The target is an archaeal transcriptional regulator of the Lrp/AsnC family.

Target sequence: MGASEMAAADLNEFEIRLLKWLAASDFEEVPWSTKRAADAFKVNENEVYEALSALTVKVPHNIHIYYEDAAIRIVADDDI

Starting binder sequence: SLERRYEELQLLKINIMMAIERIINLIRDGEDSKEIRALLKANEKAFKEAHKEHKEVDAAIRAAQ

Modelled complex:
Amino acid sequence: MGASEMAAADLNEFEIRLLKWLAASDFEEVPWSTKRAADAFKVNENEVYEALSALTVKVPHNIHIYYEDAAIRIVADDDI
Amino acid sequence: SLERRYEELQLLKINIMMAIERIINLIRDGEDSKEIRALLKANEKAFKEAHKEHKEVDAAIRAAQ
Repeated sequence: MGASEMAAADLNEFEIRLLKWLAASDFEEVPWSTKRAADAFKVNENEVYEALSALTVKVPHNIHIYYEDAAIRIVADDDI
Repeated sequence: SLERRYEELQLLKINIMMAIERIINLIRDGEDSKEIRALLKANEKAFKEAHKEHKEVDAAIRAAQ
């Protein structure tokens, strides 16, 4: 995390963990599952959706959510 | 305002993503019907349109800064 940029300083702890997990994962090739993420972080699905929403607002260049090959795809970069 | 529209599109995309996830799971679980496929197609179209507008609004916000 180092010297976080202002936008990154606005991220809460779970949002940072989720971003780093997304960047380390291959959800461009593996279909996204909100339930699997919720299980992995031991949170409910709404908390995952809220964190994703916050990431798209706070660090819009570091996360991209799109739909391809009948699945949700997420590309993330944790260089914030 | 552009900022309000950006927030609306963010929420819209997340809500459509939820719907798409539910529909895909229903199909995989064997509830595959003409009606479910039509619903999936409608949500896929809605997501792609929201995504396009979201990118356009984001670009407009940056151009105004």

All structures and binding effects described here come from computation, not measurement.

Which direction does predicted binding move with Glu44Lys? In the starting binder, Glu44 sits on the second helix, where it rests against target Tyr67 and hydrogen bonds to it. Binding is predicted to move sharply downward, and the variant has no reliable bound position. Lysine reverses the charge and cannot accept a hydrogen bond, which probably spoils the pairing with the tyrosine. The starting design remains the template, meaning the best design so far, on which the next trial is built.

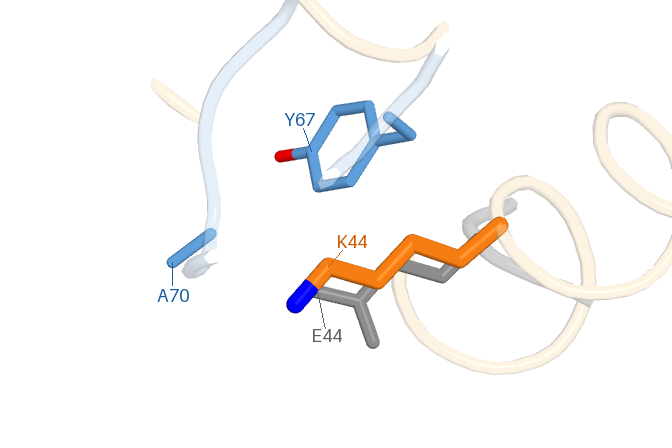
Glu44Lys is shown with the old side chain in gray, the new one in orange, and target Tyr67 and Ala70 in blue. These views use one predicted model apiece and draw its polar contacts as dashes; the discussion ignores those that don't recur across predictions.

Binder Phe47, also on the second helix, lies against target strand residues Ile65, Tyr66 and Tyr67. If Phe47Val were the only difference from the template, would binding remain the same? No, it is predicted to increase, and the edit is carried forward. Valine touches only Tyr67, and the binder shifts. Binder Met17 trades target Trp32 for Ile65 and Tyr66, while binder Asn15 replaces Glu21 in hydrogen bonding to target Tyr49. The smaller side chain may let the first helix settle more favorably.

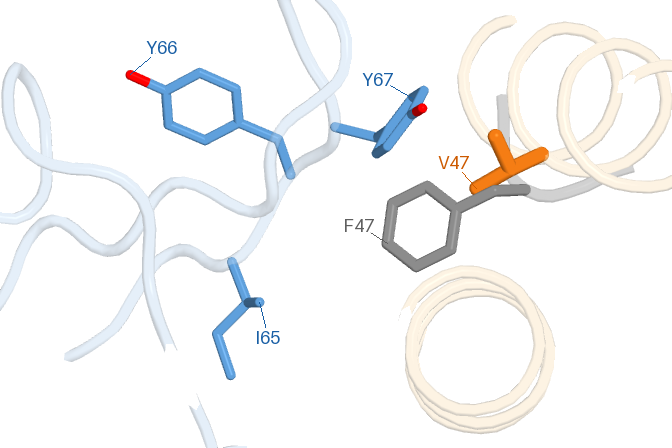
Phe47Val is shown beside target Ile65, Tyr66 and Tyr67.

Suppose we introduce Glu21His, replacing a first-helix glutamate that hydrogen bonds to the backbone and side chain of target Thr34 and touches Ile72. What happens to binding? Predicted binding decreases greatly, with no dependable placement on the target. Histidine probably cannot reproduce the way a carboxylate engages both parts of the threonine.

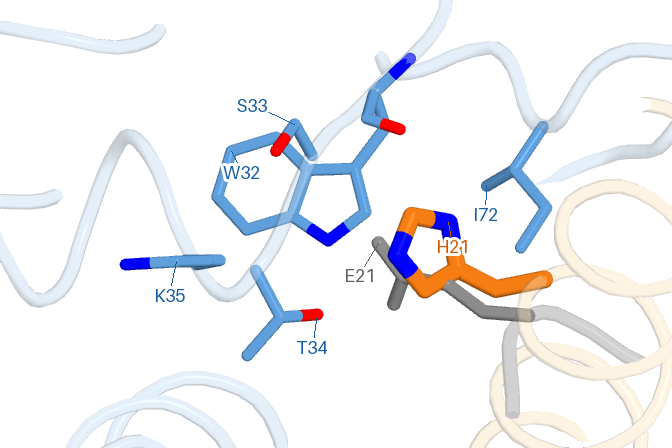
Glu21His is shown with target Trp32, Ser33, Thr34, Lys35 and Ile72.

Binder Met18, on the first helix, leans on target Tyr49. Which way does binding move with Met18His? Downward, according to the prediction, so methionine stays. Histidine still touches Tyr49, although the binder shifts. The contacts alone do not explain the loss, but a flexible, nonpolar methionine may fit the ring better.

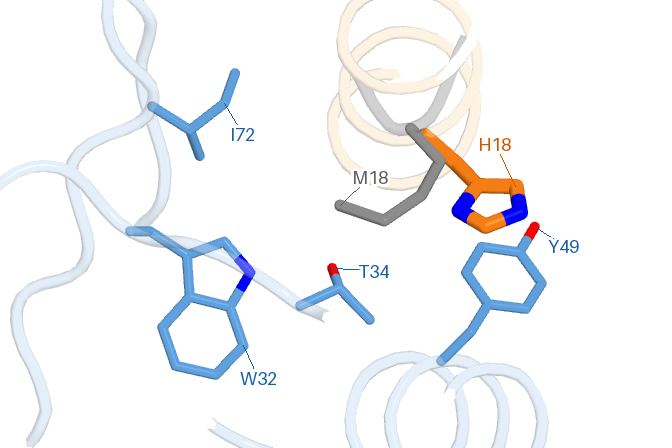
Met18His appears among target Trp32, Thr34, Tyr49 and Ile72.

Would binding stay the same if Glu21Val alone replaced the binder glutamate that hydrogen bonds to target Thr34? No, it is expected to fall steeply, and no convincing complex emerges. Valine is short and its side chain cannot form hydrogen bonds, so it presumably leaves Thr34 without a partner.

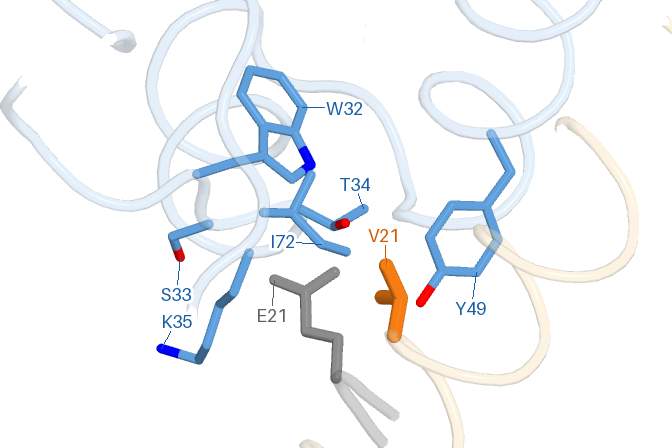
Glu21Val is drawn with target residues including Thr34, Tyr49 and Ile72.

Say we make Glu44Phe, putting an aromatic ring where the binder's glutamate touches and hydrogen bonds to target Tyr67. What becomes of binding? Computed binding drops far below the template's, and the binder's position becomes uncertain. Phenylalanine could in principle stack with tyrosine, but that possibility does not appear to make up for the polar interaction.

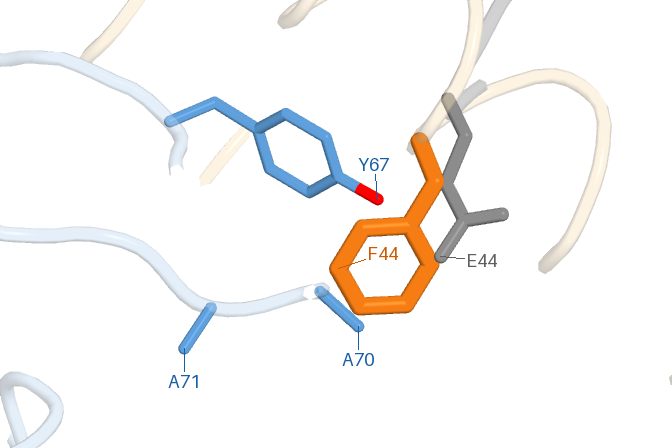
Glu44Phe is shown near target Tyr67, Ala70 and Ala71.

In which direction does binding go with Glu44Val, which gives that same partner of target Tyr67 a small, branched side chain? Far downward in the prediction, again without a trustworthy bound arrangement. Since small and large nonpolar residues both fare badly, the likely problem is the missing carboxylate more than size.

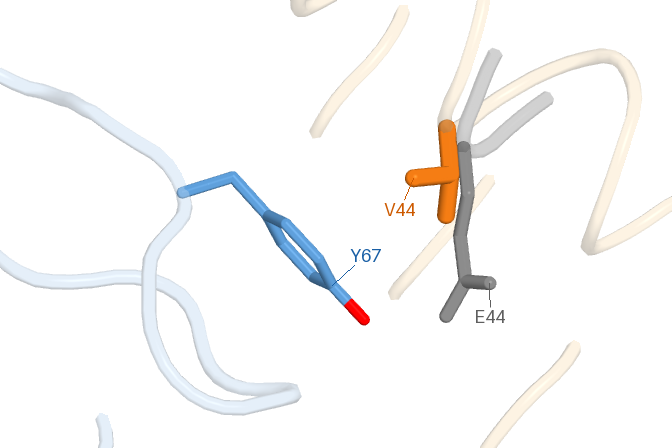
Glu44Val is shown next to target Tyr67.

Binder Ile14, on the first helix, sits against Tyr49 and Thr56 of a target helix. With Ile14His as the only edit, would binding hold steady? No, modelled binding decreases greatly. Histidine contacts target Leu52, Ser53 and Thr56. Binder Tyr6 reaches target His61 and binder Gln10 hydrogen bonds to the backbone of target Pro60, but binder Asn15 loses its bond to target Tyr49. Added contacts need not mean a better design: placing a polar ring in a largely nonpolar spot may cost more than they return.

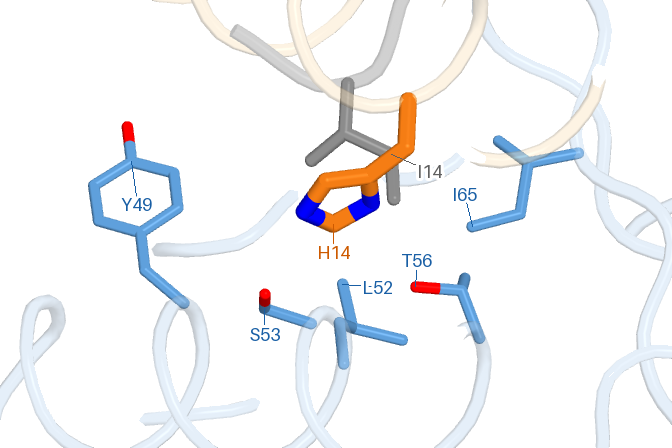
Ile14His appears with target Tyr49, Leu52, Ser53, Thr56 and Ile65.

Imagine introducing Leu11Asp, at a first-helix position that only grazes target Ser53, Thr56 and Val57. What happens to binding? It is predicted to decrease. Aspartate still brushes Ser53 and Val57, but target Tyr49 loses its contacts with binder Ile14 and Asn15 and hydrogen bonds to binder Glu21 instead. A charge at the rim seems able to disturb its neighbors, even from a position with little direct contact.

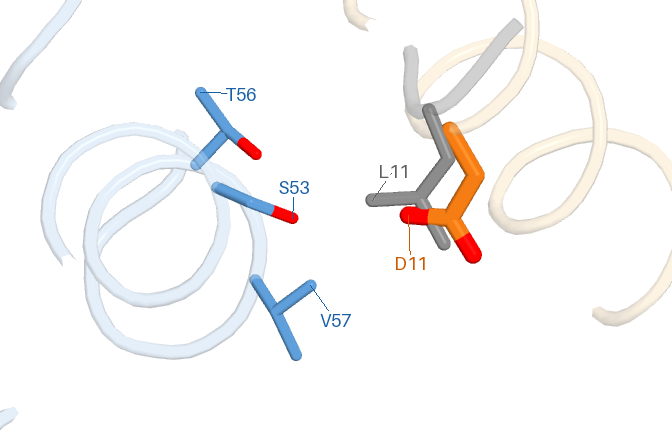
Leu11Asp is drawn beside target Ser53, Thr56 and Val57.

Where does binding go with Glu21Ile, which offers a larger hydrophobic group than valine in place of the glutamate touching target Thr34 and Ile72? Steeply downward in the computation, which cannot place the binder with confidence. Histidine, valine and isoleucine all fare much worse here, suggesting that the glutamate's hydrogen bonds matter more than filling the space.

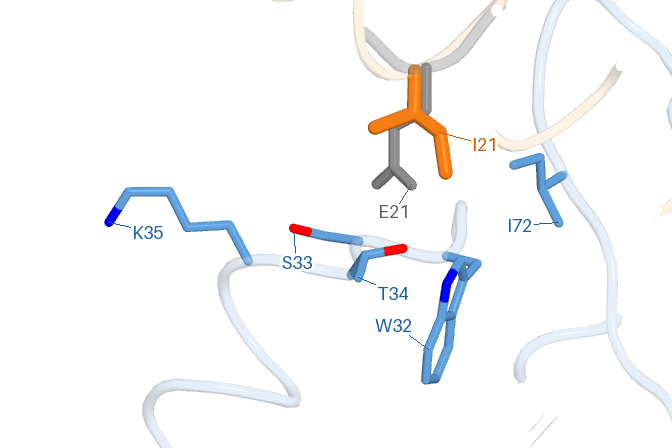
Glu21Ile is laid onto the template's pose, with target Trp32, Ser33, Thr34, Lys35 and Ile72.

If Ile14Glu alone replaced the binder isoleucine resting on target Tyr49 and Thr56, would binding be unchanged? No, a large decrease is predicted, and the variant finds no well-defined position. Burying a charge means stripping away its water, which is costly. Together with the histidine trial, this points to a need for a nonpolar residue at binder position 14.

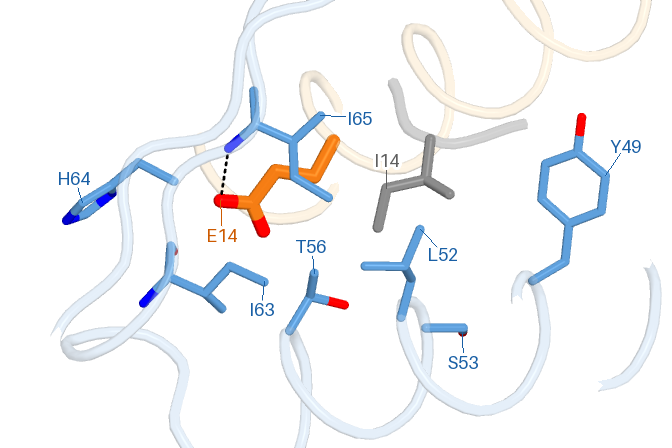
Ile14Glu is shown with target residues including Tyr49, Leu52, Thr56 and Ile65.

Binder Met17 reaches from the first helix to target strand residues Ile65, Tyr66, Tyr67 and Ile72. Suppose we shorten it with Met17Ala: how does binding respond? Predicted binding decreases. Alanine keeps only the contact with Ile72. Binder Ile14 moves from target Tyr49 to Leu52, and binder Tyr6 and Gln10 pick up target His61 and Pro60, respectively. Those gains apparently do not replace methionine's broad coverage of the strands.

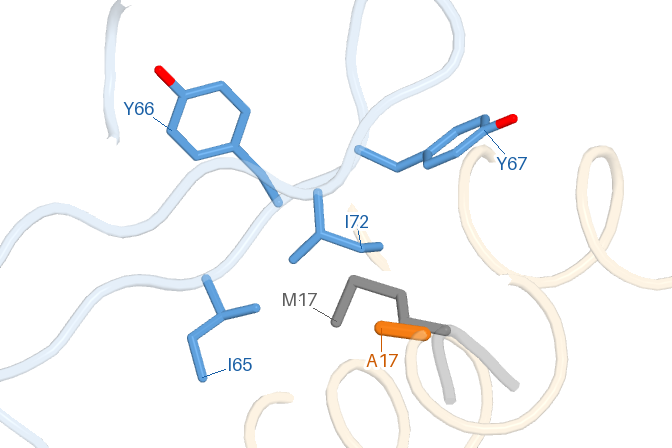
Met17Ala appears beside target Ile65, Tyr66, Tyr67 and Ile72.

Which direction does binding take with Gln10Leu, where the first-helix glutamine makes only glancing contact with target Thr56 and Pro60? Strongly upward in the prediction, and this variant becomes the template, keeping Val47. Leucine nestles against both target residues. Binder Glu3 gains a hydrogen bond to target His61 and binder Tyr6 settles on target Pro60 and His61, although binder Glu21 loses touch with target Ile72. Leucine probably suits the nonpolar surfaces of proline and threonine, helping to seat the beginning of the helix.

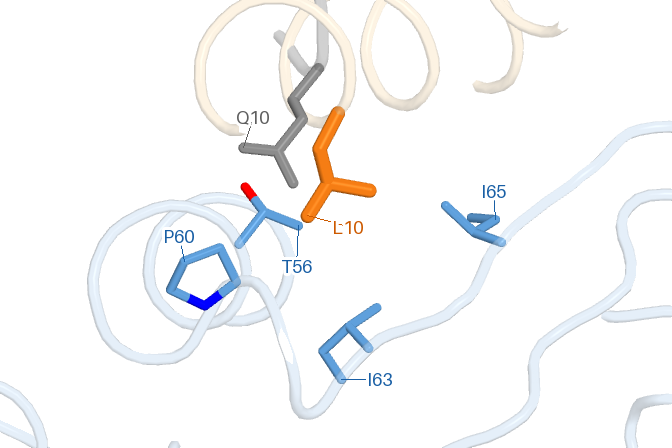
Gln10Leu is shown with target Thr56, Pro60, Ile63 and Ile65.

In this template, binder Glu44 still touches and hydrogen bonds to target Tyr67. Would binding remain the same with Glu44Phe now? No, it is again predicted to fall sharply, leaving no credible bound arrangement. The added packing around binder Leu10 does not seem to make the glutamate dispensable.

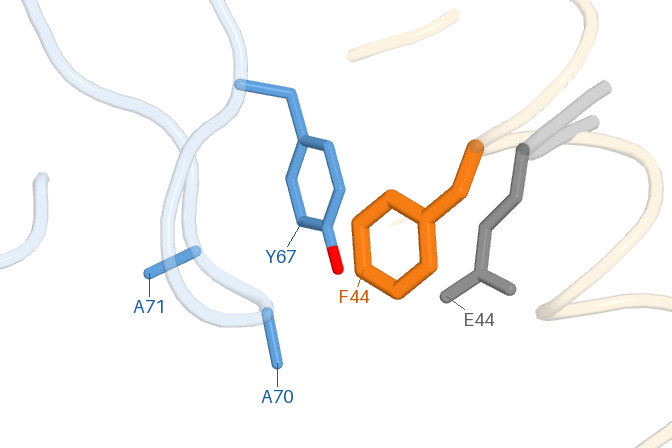
Glu44Phe is drawn alongside target Tyr67, Ala70 and Ala71.

Now take Lys13Ser, at a first-helix lysine that hydrogen bonds to the backbone of target Ile65. What happens to binding? Modelled binding decreases greatly. Serine makes no lasting contact with the target. Binder Glu3 also loses its bond to target His61, and binder Glu7 comes away from target Pro60. Serine is probably too short to reach the strand, and losing that link may loosen the helix's first turns.

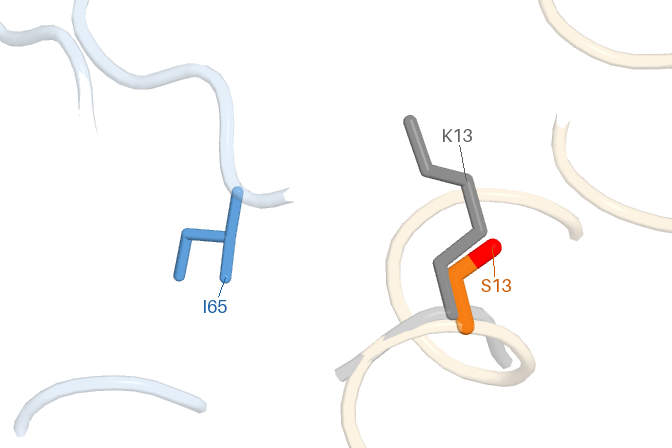
Lys13Ser is shown beside target Ile65.

Binder Ile20, on the first helix, presses against target Tyr67. Which way does binding move with Ile20Arg? Far downward, by prediction, with the bound geometry left unresolved. A long, charged arginine is likely a poor substitute for compact nonpolar packing against the ring, and it might also interfere with binder Glu44, which shares that tyrosine.

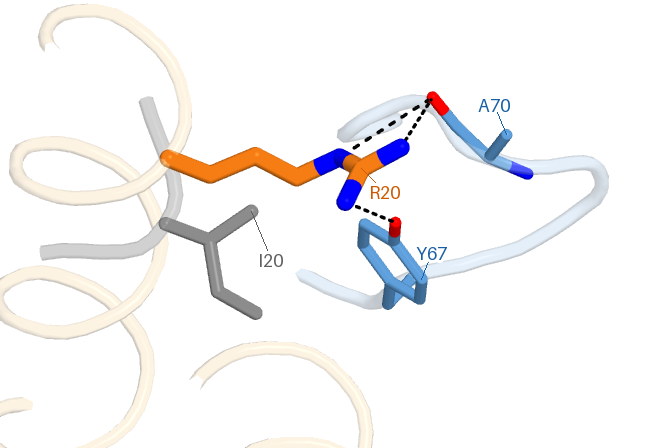
Ile20Arg appears near target Tyr67 and Ala70.

In the current template, binder Ile14 touches target Leu52, Thr56 and Ile65. If Ile14Leu were the only difference, would binding stay level? No, it is predicted to increase, and the edit is kept. Leucine retains Leu52 and Ile65 and exchanges Thr56 for Ser53. Unlike histidine and glutamate, it preserves the position's nonpolar character. Its different branching may fit better, and leucine generally favors helices, though the contacts do not settle the cause.

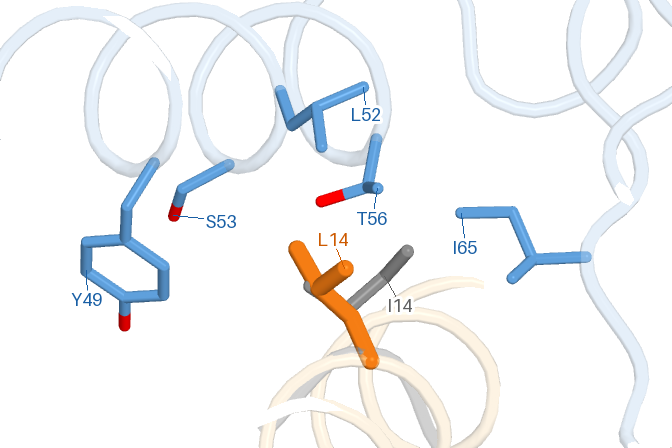
Ile14Leu is shown among target Tyr49, Leu52, Ser53, Thr56 and Ile65.

The best design of the series combines Gln10Leu, Ile14Leu and Phe47Val. It is predicted to bind far better than the starting design, and its interface is modelled with confidence.

Final binder sequence: SLERRYEELLLLKLNIMMAIERIINLIRDGEDSKEIRALLKANEKAVKEAHKEHKEVDAAIRAAQ

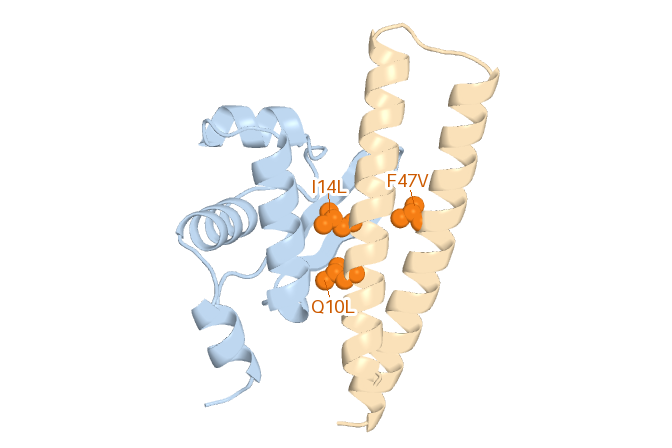
The whole final complex is shown with the target in pale blue, the binder in pale orange, and the side chains changed by Gln10Leu, Ile14Leu and Phe47Val as orange spheres.

Against this target, the predictions favor a nonpolar stripe along the binder's first helix. Leucine at position 10 covers target Thr56 and Pro60, and leucine at 14 fits against target Leu52, Ser53 and Ile65. A long methionine at 17 spans the target's strands, methionine at 18 meets target Tyr49, and isoleucine at 20 meets target Tyr67. On the second helix, valine is preferred to phenylalanine at 47, perhaps because it gives the rest of the interface room to settle.

The predictions also favor long polar side chains that form specific hydrogen bonds around this stripe: binder Lys13 to the backbone of target Ile65, binder Glu21 to target Thr34, and binder Glu44 to target Tyr67. Every replacement tried at these positions brings a large predicted loss. Binder Glu3 and Asn15 add bonds to target His61 and Tyr49, though no trial tests them directly.

The changes to avoid, as far as the predictions go, are trading those polar anchors for hydrophobic or shorter residues, trimming binder Met17 to alanine, and putting polar or charged side chains like those tried at binder positions 11, 14, 18 and 20.